A phenylalanine with an arginine and a lysine close by in the chain gives this site its character: a greasy ring among positive charges. The target was a helix-turn-helix DNA-binding domain protein, and the binder was a nanobody (VHH) of 126 residues. Every structure and outcome here was computed from modelled complexes; nothing was measured.

Target sequence: MMNDILKEIMTELDKLWNAEIDKAESTCDAGTFEVSRNHSSRAHGIHLAEQIVRTAFFKRGYVVSDE

Starting nanobody: QVQLQESGGGLVQAGGSLRLSCAASERTYSIATMGWFRQGPGKEREFAAAIMLIFGTTYYADSVKGRFTISRDNDKNTVYLQMNSLKPDDTAVYYCAASEYLIEDGELTEKMVNYWGQGTQVTVSS

In the starting model, the binder's CDR3 covered the target's Phe58: Tyr101 lay on Arg54, Thr55 and Phe58, Met112 touched Phe58, and Glu104 paired with Lys59. Leu102 sat against Gln51 and Ile52, its backbone hydrogen-bonded to Thr55. From CDR1, Tyr29 met His47 and Ala32 met Gln51; from CDR2, Ile54 and Phe55 met Leu48. Each round changed three binder residues in the working design, the best so far.

## Round 1: S30R, M52L, N114S

S30R in CDR1, M52L in CDR2 and N114S in CDR3 were together predicted to be neutral, and the working design stayed as it was. Ser30 had only grazed the target's Arg54, while Met52 and Asn114 had no lasting contact. With so little at stake in the old contacts, a flat result was plausible, though the new side chains could not be placed reliably.

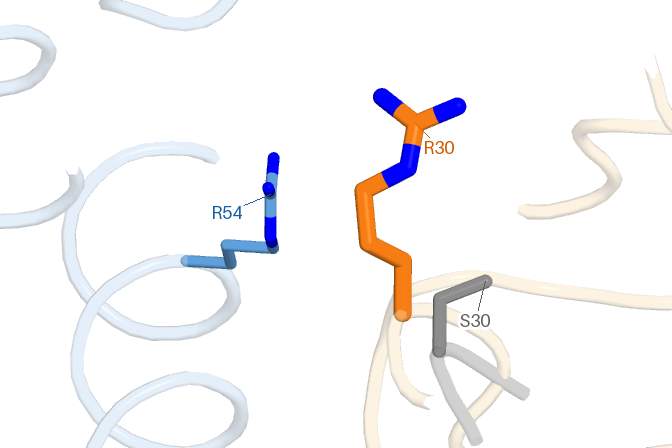
Close-up of S30R near the target's Arg54, with the old side chain gray, the new one orange and the target's residues blue. Only one of the repeated predictions is pictured each time, with dashes for its possible hydrogen bonds; the discussion ignores those that don't recur across predictions.

## Round 2: I31V, I54V, Y101M

With I31V in CDR1, I54V in CDR2 and Y101M in CDR3, predicted affinity fell, and the edits were dropped. Ile31 had lightly brushed the target's Gln51, Ile54 had rested on Leu48, and Tyr101 had covered Arg54, Thr55 and Phe58. Y101M swapped an aromatic ring for a flexible chain, and the other two edits each removed a little greasy surface. The model gave no dependable new contacts, so the loss could not be assigned to one edit.

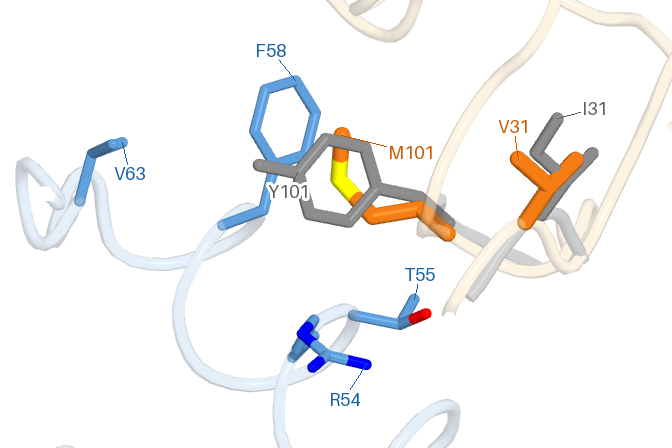
Close-up of Y101M and I31V, with the target's Arg54, Thr55, Phe58 and Val63.

## Round 3: S30T, F55I, E104R

S30T in CDR1, F55I in CDR2 and E104R in CDR3 made a variant that scored below the working design, which was kept. Glu104 had formed a salt bridge with the target's Lys59 and touched Thr55; Phe55 had lain on Leu48. Arginine at 104 would set positive against positive at Lys59, a likely reason for the fall, although the variant's own interface was not modelled with confidence.

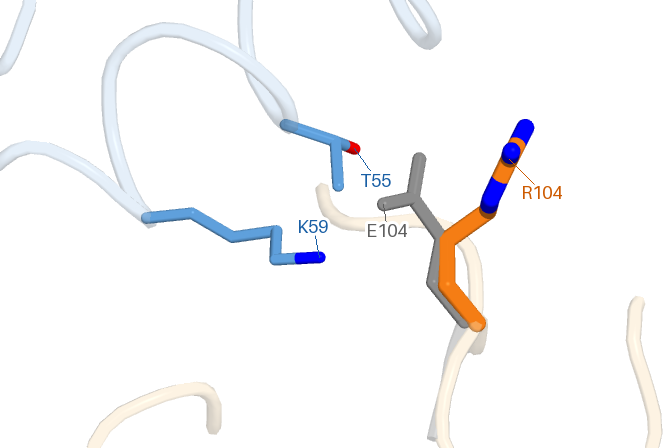
Close-up of E104R, laid onto the earlier design's pose, with the target's Thr55 and Lys59.

## Round 4: S30N, L102M, Y115R

S30N in CDR1, with L102M and Y115R in CDR3, was predicted to improve binding, and all three edits entered the working design. Asn30 rested on the target's His47, hydrogen-bonded to its backbone, and also bonded to Glu50 and Gln51, where Ser30 had only skimmed Arg54. Met102 kept Leu102's contacts and added packing on Thr55; Arg115 came just within reach of Glu67. Elsewhere, Thr28 gained Trp17 and Glu100 gained Arg54, while Tyr29 let go of His47 and Tyr101 of Thr55. Asparagine's longer, amide-tipped side chain probably helped it reach these polar partners, but the edits were not tested apart.

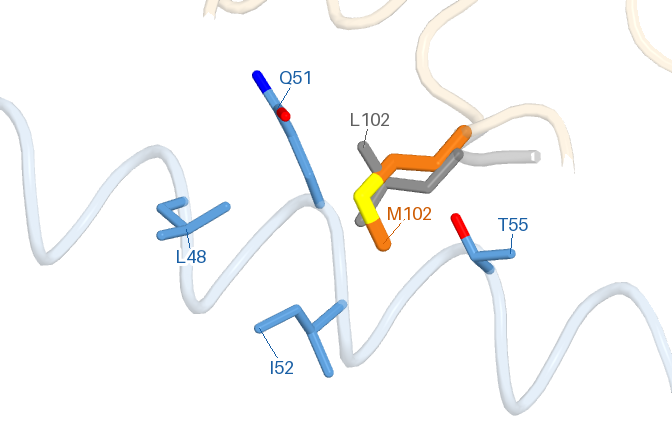
Close-up of L102M, with the target's Leu48, Gln51, Ile52 and Thr55.

## Round 5: N30R, Y101F, K111E

N30R in CDR1, with Y101F and K111E in CDR3, was predicted to be strongly deleterious, so the working design held. Asn30 had its hydrogen bonds around His47, Glu50 and Gln51 to lose. Tyr101, on Arg54 and Phe58, gave up only its hydroxyl, and Lys111 had been at the fringe of Phe58. Losing the asparagine's bonds may have mattered most, but no reliable pose was available to confirm it.

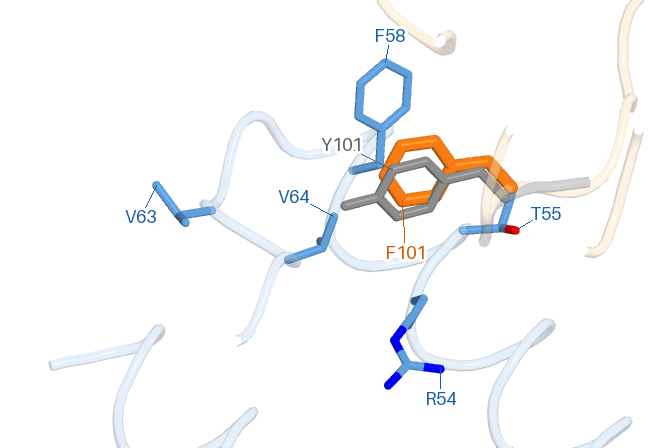
Close-up of Y101F, with the target's Arg54, Thr55, Phe58, Val63 and Val64.

## Round 6: N30I, I31Q, K111N

The trio of N30I and I31Q in CDR1 and K111N in CDR3 scored far below the working design, and none was kept. Isoleucine's side chain cannot hydrogen-bond, so Asn30's links to His47's backbone, Glu50 and Gln51 could not be replaced in kind. That is a reasonable inference for much of the drop. Ile31 and Lys111 had made only slight contact, with Gln51 and Phe58 respectively, and their replacements had no trustworthy placement.

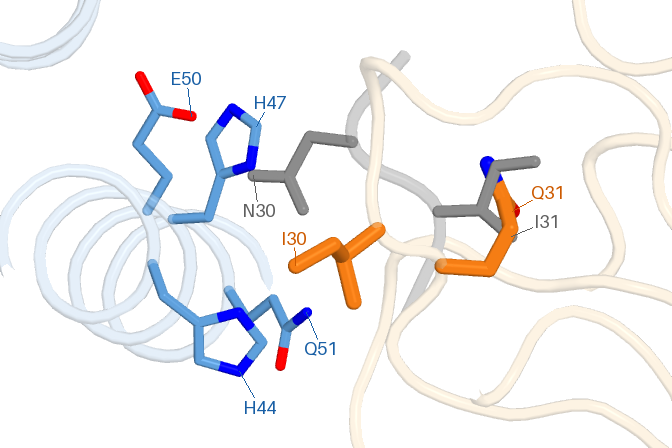
Close-up of N30I and I31Q, with the target's His44, His47, Glu50 and Gln51.

## Round 7: T28I, I54N, E100M

After T28I in CDR1, I54N in CDR2 and E100M in CDR3, predicted affinity fell steeply; the working design was unchanged. Thr28 had touched the target's Trp17, Ile54 had covered Leu48, and Glu100 had packed on Arg54 and paired with its charge. All three contacts were put at risk, yet the new interface was too uncertain to show which mattered. The contacts alone did not explain the size of the loss.

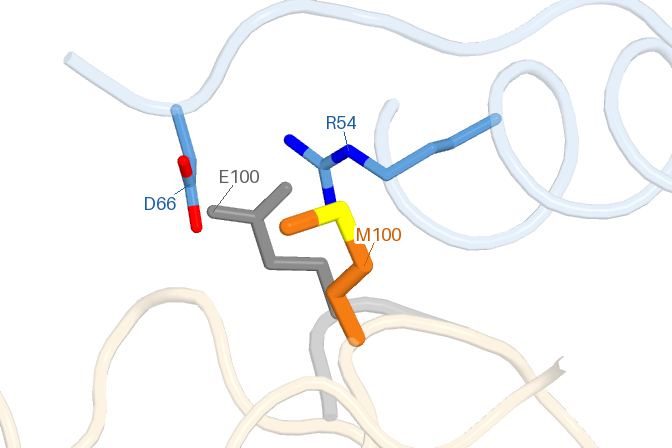
Close-up of E100M, with the target's Arg54 and Asp66.

## Round 8: N30R, M102L, G106I

N30R in CDR1, with M102L and G106I in CDR3, was predicted to impair binding, and the edits were set aside. Arg30 formed a salt bridge with the target's Asp66 but sat close to Arg54, and Asn30's hydrogen bonds were gone. Leu102 kept Gln51, Ile52 and the backbone bond to Thr55 but no longer packed on Thr55. Position 106 touched nothing before or after. Tyr29 regained His47, while Thr28 lost Trp17 and Glu104 lost Thr55. Repulsion between the two arginines probably offset the new salt bridge.

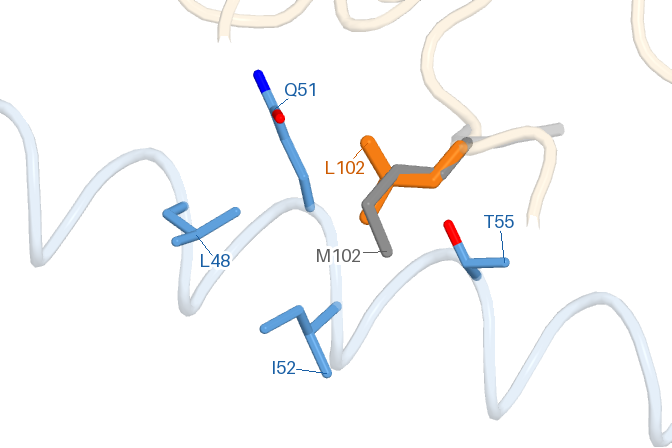
Close-up of M102L, with the target's Leu48, Gln51, Ile52 and Thr55.

## Round 9: N30Y, I31Y, F55V

N30Y and I31Y in CDR1, with F55V in CDR2, scored below the working design, which carried on unchanged. Tyr30 found no stable partner in place of Asn30's hydrogen bonds. Tyr31 made a backbone hydrogen bond to the target's Gln51, and Val55 stayed on Leu48. Tyr29 picked up Trp17 and His47, but Thr28 left Trp17, and Ile54 moved from Leu48 to His47. The new packing apparently did not repay the lost polar contacts.

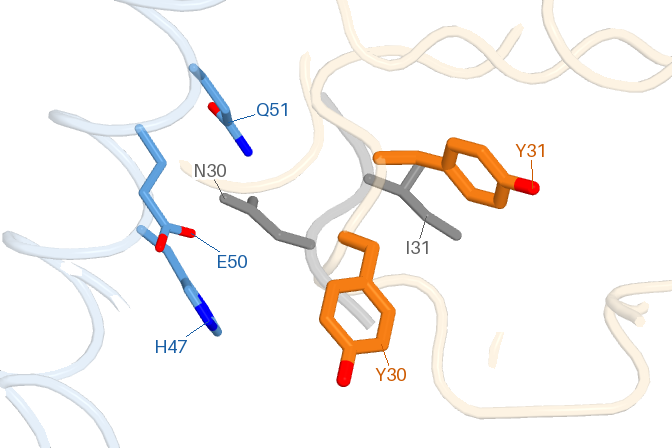
Close-up of N30Y and I31Y, with the target's His47, Glu50 and Gln51.

## Round 10: N30Q, I31V, E104D

N30Q and I31V in CDR1, with E104D in CDR3, were together predicted to be highly deleterious, and the working design stayed. These were conservative swaps: glutamine kept Asn30's amide on a longer chain, and aspartate kept Glu104's charge on a shorter one. The old residues had served His47, Glu50 and Gln51 on one side and Lys59 and Thr55 on the other. Side-chain length may therefore matter at one or both positions, though the variant's contacts were not resolved.

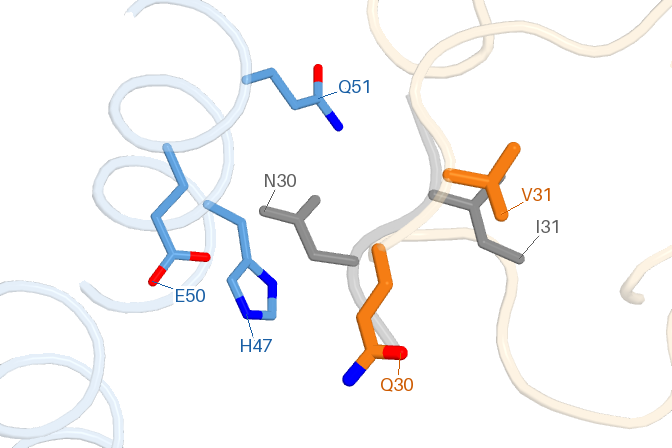
Close-up of N30Q and I31V, with the target's His47, Glu50 and Gln51.

## Round 11: T28S, N30Y, F55L

T28S and N30Y in CDR1, plus F55L in CDR2, brought a fall in predicted affinity, and none was carried forward. Ser28 lost the target's Trp17, and Tyr30 merely skirted Asp14 and Arg54 instead of bonding around His47. Leu55 still covered Leu48. Tyr29 gained Trp17 and His47, and Ile54 gained His47. As an inference, tyrosine's bulky ring was a poor stand-in for asparagine's compact amide.

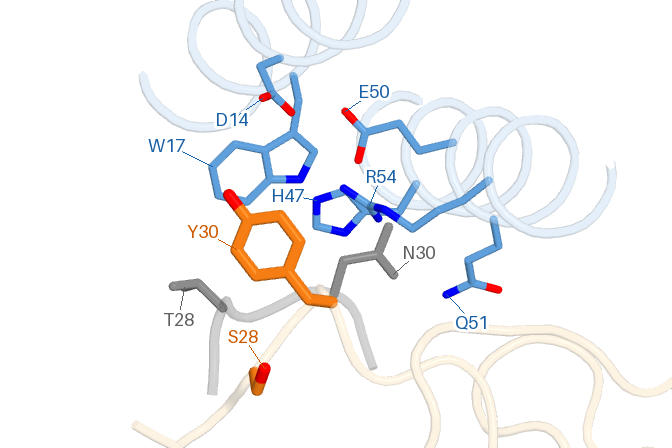
Close-up of N30Y and T28S, with the target's Asp14, Trp17, His47, Glu50, Gln51 and Arg54.

## Round 12: T28R, E100L, K111E

T28R in CDR1, with E100L and K111E in CDR3, scored above the working design and replaced it. Arg28 stayed on the target's Trp17. Leu100 gave up Glu100's salt bridge with Arg54 but packed on both Arg54 and Asp66, and Glu111 settled on Phe58. Around them, Tyr29 hydrogen-bonded to Asp66, Arg115 formed a salt bridge with it, and Ile54 reached His44. Removing a negative charge from the neighborhood of Asp66 may have helped, but the three edits were not separated.

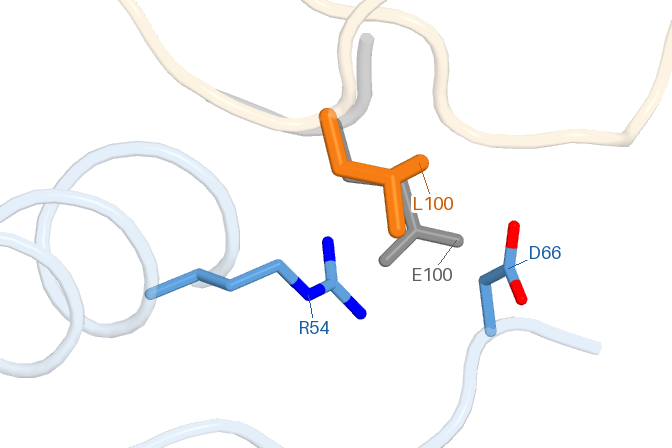
Close-up of E100L, with the target's Arg54 and Asp66.

## Round 13: Y29Q, N30T, F55N

Y29Q and N30T in CDR1, with F55N in CDR2, were predicted to impair binding severely, so the working design was retained. Gln29 lost the hydrogen bond to the target's Asp66. Thr30 kept its packing on His47 and bonded to Arg54, but not to Glu50, Gln51 or His47's backbone. Asn55 lost Leu48, a plausible result of putting a polar group against a greasy one. Ile54 also lost His44, and both Leu100 and Arg115 lost Asp66.

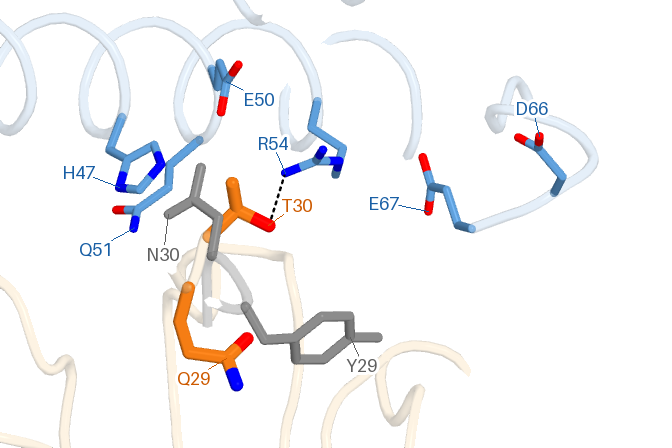
Close-up of N30T and Y29Q, with the target's His47, Glu50, Gln51, Arg54, Asp66 and Glu67.

## Round 14: Y29N, N30D, I31Y

Three neighboring CDR1 edits, Y29N, N30D and I31Y, gave a variant that scored below the working design, and they were discarded. Asn29 and Asp30 made only glancing contacts, Asn29 with the target's His47 and Gln51, Asp30 with Gln51 and Arg54. Tyr31 took up Asp66, by packing and a hydrogen bond, in place of its backbone bond to Gln51. Arg28 moved from Trp17 to Asp66, Leu100 gained Val64, and Ile54 lost His44. Aspartate's negative charge was probably unwelcome near Glu50.

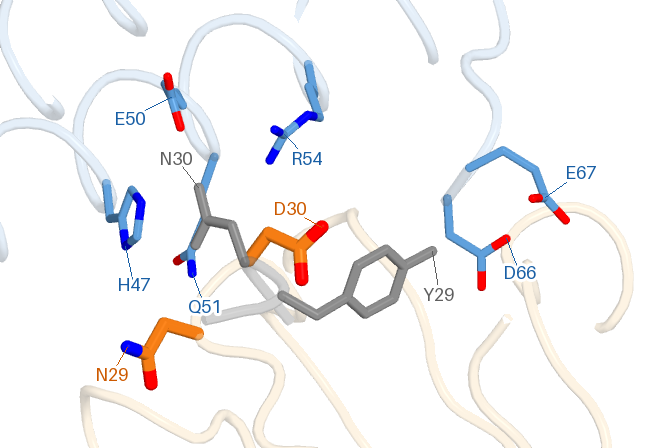
Close-up of N30D and Y29N, with the target's His47, Glu50, Gln51, Arg54, Asp66 and Glu67.

## Round 15: A32L, I54P, Y101E

A32L in CDR1, I54P in CDR2 and Y101E in CDR3 scored far below the working design, which remained in place. Ala32 had sat on the target's Gln51, Ile54 on His44 and Leu48, and Tyr101 on Arg54 and Phe58. A charged glutamate is a poor match for Phe58's ring, which may have contributed, but the new arrangement was not modelled reliably.

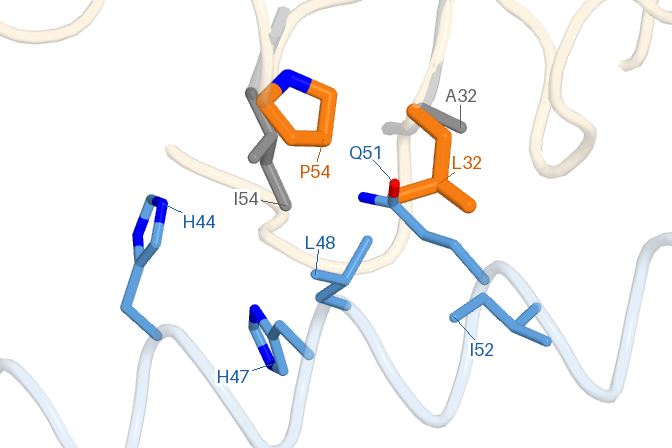
Close-up of I54P and A32L, laid onto the earlier design's pose, with the target's His44, His47, Leu48, Gln51 and Ile52.

## Round 16: A32H, I54T, M102T

A32H in CDR1, I54T in CDR2 and M102T in CDR3 were followed by a large drop in predicted affinity, and the edits were rejected. Met102 had packed on the target's Gln51, Ile52 and Thr55; threonine offers much less greasy surface there, a possible cause. Histidine was also bulkier than the alanine resting on Gln51. Without a dependable pose, the shares of the three edits stayed unknown.

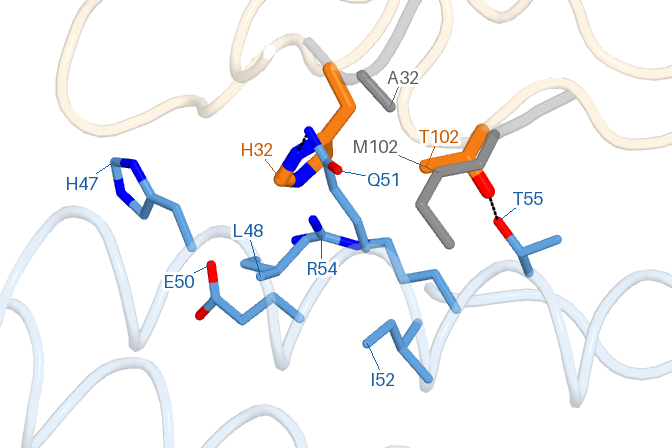
Close-up of M102T and A32H, with the target's His47, Leu48, Glu50, Gln51, Ile52, Arg54 and Thr55.

## Round 17: I31L, I54T, Y101V

I31L in CDR1, I54T in CDR2 and Y101V in CDR3 were together predicted to be beneficial, and they joined the working design. Leu31 preserved the backbone hydrogen bond to the target's Gln51. Thr54 traded packing on His44 and Leu48 for a hydrogen bond to Gln51. Val101 kept Arg54 and Phe58 and added Thr55 and Val64, while Leu100 gained Val64 and Ser65, and Asn114 bonded to Val64's backbone. A compact, nonpolar valine plausibly suited Phe58 and Val64, though its share of the gain was not isolated.

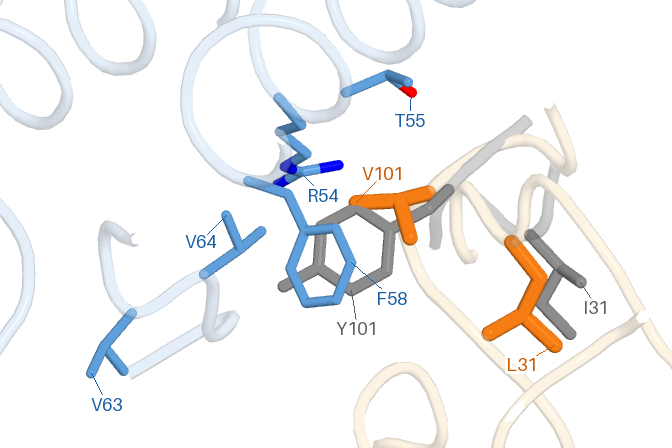
Close-up of Y101V and I31L, with the target's Arg54, Thr55, Phe58, Val63 and Val64.

## Round 18: R28T, N30R, R115Y

R28T and N30R in CDR1, with R115Y in CDR3, were predicted to be heavily deleterious, and the working design stood. Arg28 had packed on the target's Trp17 and Ile21 and paired with Glu25; Thr28 held none of these. Arg30 again sat near Arg54, like charge to like. Tyr115 replaced a salt bridge to Asp66 with a hydrogen bond. Tyr29 lost Asp66, and Leu100 lost Arg54. Lost charge pairing at 28 and new repulsion at 30 together offer a plausible reason.

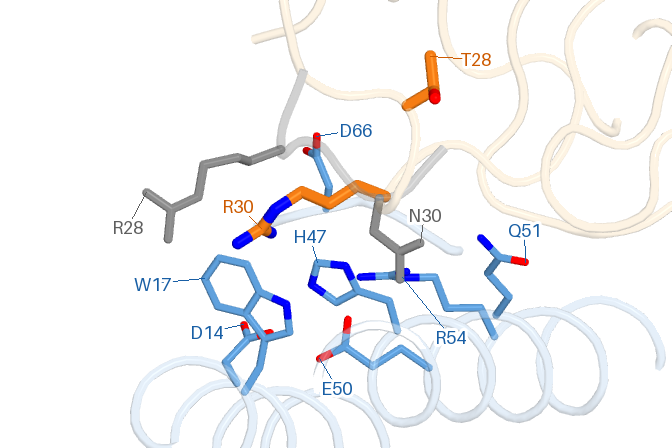
Close-up of N30R and R28T, with the target's Asp14, Trp17, His47, Glu50, Gln51, Arg54 and Asp66.

## The final design

The best design overall was the one formed in round 17. It was predicted to bind far better than the start, through an interface modelled with moderate confidence.

Final nanobody: QVQLQESGGGLVQAGGSLRLSCAASERRYNLATMGWFRQGPGKEREFAAAIMLTFGTTYYADSVKGRFTISRDNDKNTVYLQMNSLKPDDTAVYYCAASLVMIEDGELTEEMVNRWGQGTQVTVSS

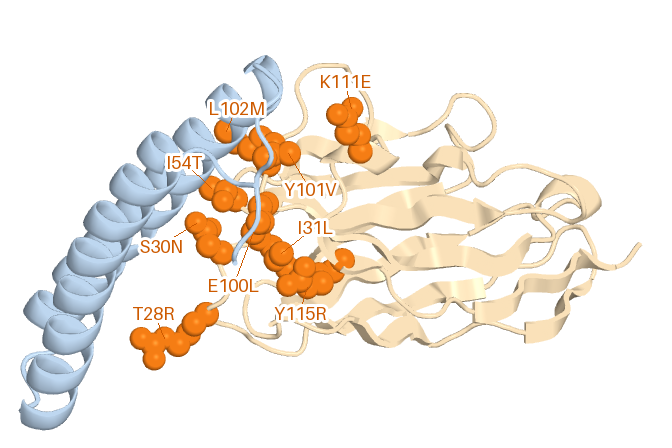
The whole final complex, with the target pale blue, the binder pale orange, and the side chains that differ from the start shown as orange spheres.

## What this target wants from a binder

The predictions favored asparagine at binder position 30, bonding around the target's His47, Glu50 and Gln51. Once it was in place, every round that replaced it, with arginine, isoleucine, tyrosine, glutamine, threonine or aspartate, lost ground, though always alongside other edits. Arginine there looked doubtful because of Arg54.

Charge was favored where it had an opposite partner: arginine at 28 for Glu25, beside Trp17; arginine at 115 for Asp66; and glutamate at 104 for Lys59. Both replacements tried at 104 came in losing rounds.

CDR3 was favored as a nonpolar patch: leucine at 100, valine at 101 and methionine at 102, against Arg54, Thr55, Phe58 and Val64, with Ile52 under the methionine. Phe55 suited Leu48, and every round that changed it lost, even when the packing survived. Small Ala32 is best left alone, since both larger replacements came in losing rounds. Position 54 is less settled: threonine appeared in one losing round and one winning round. Because edits always came in threes, these are preferences to test one at a time.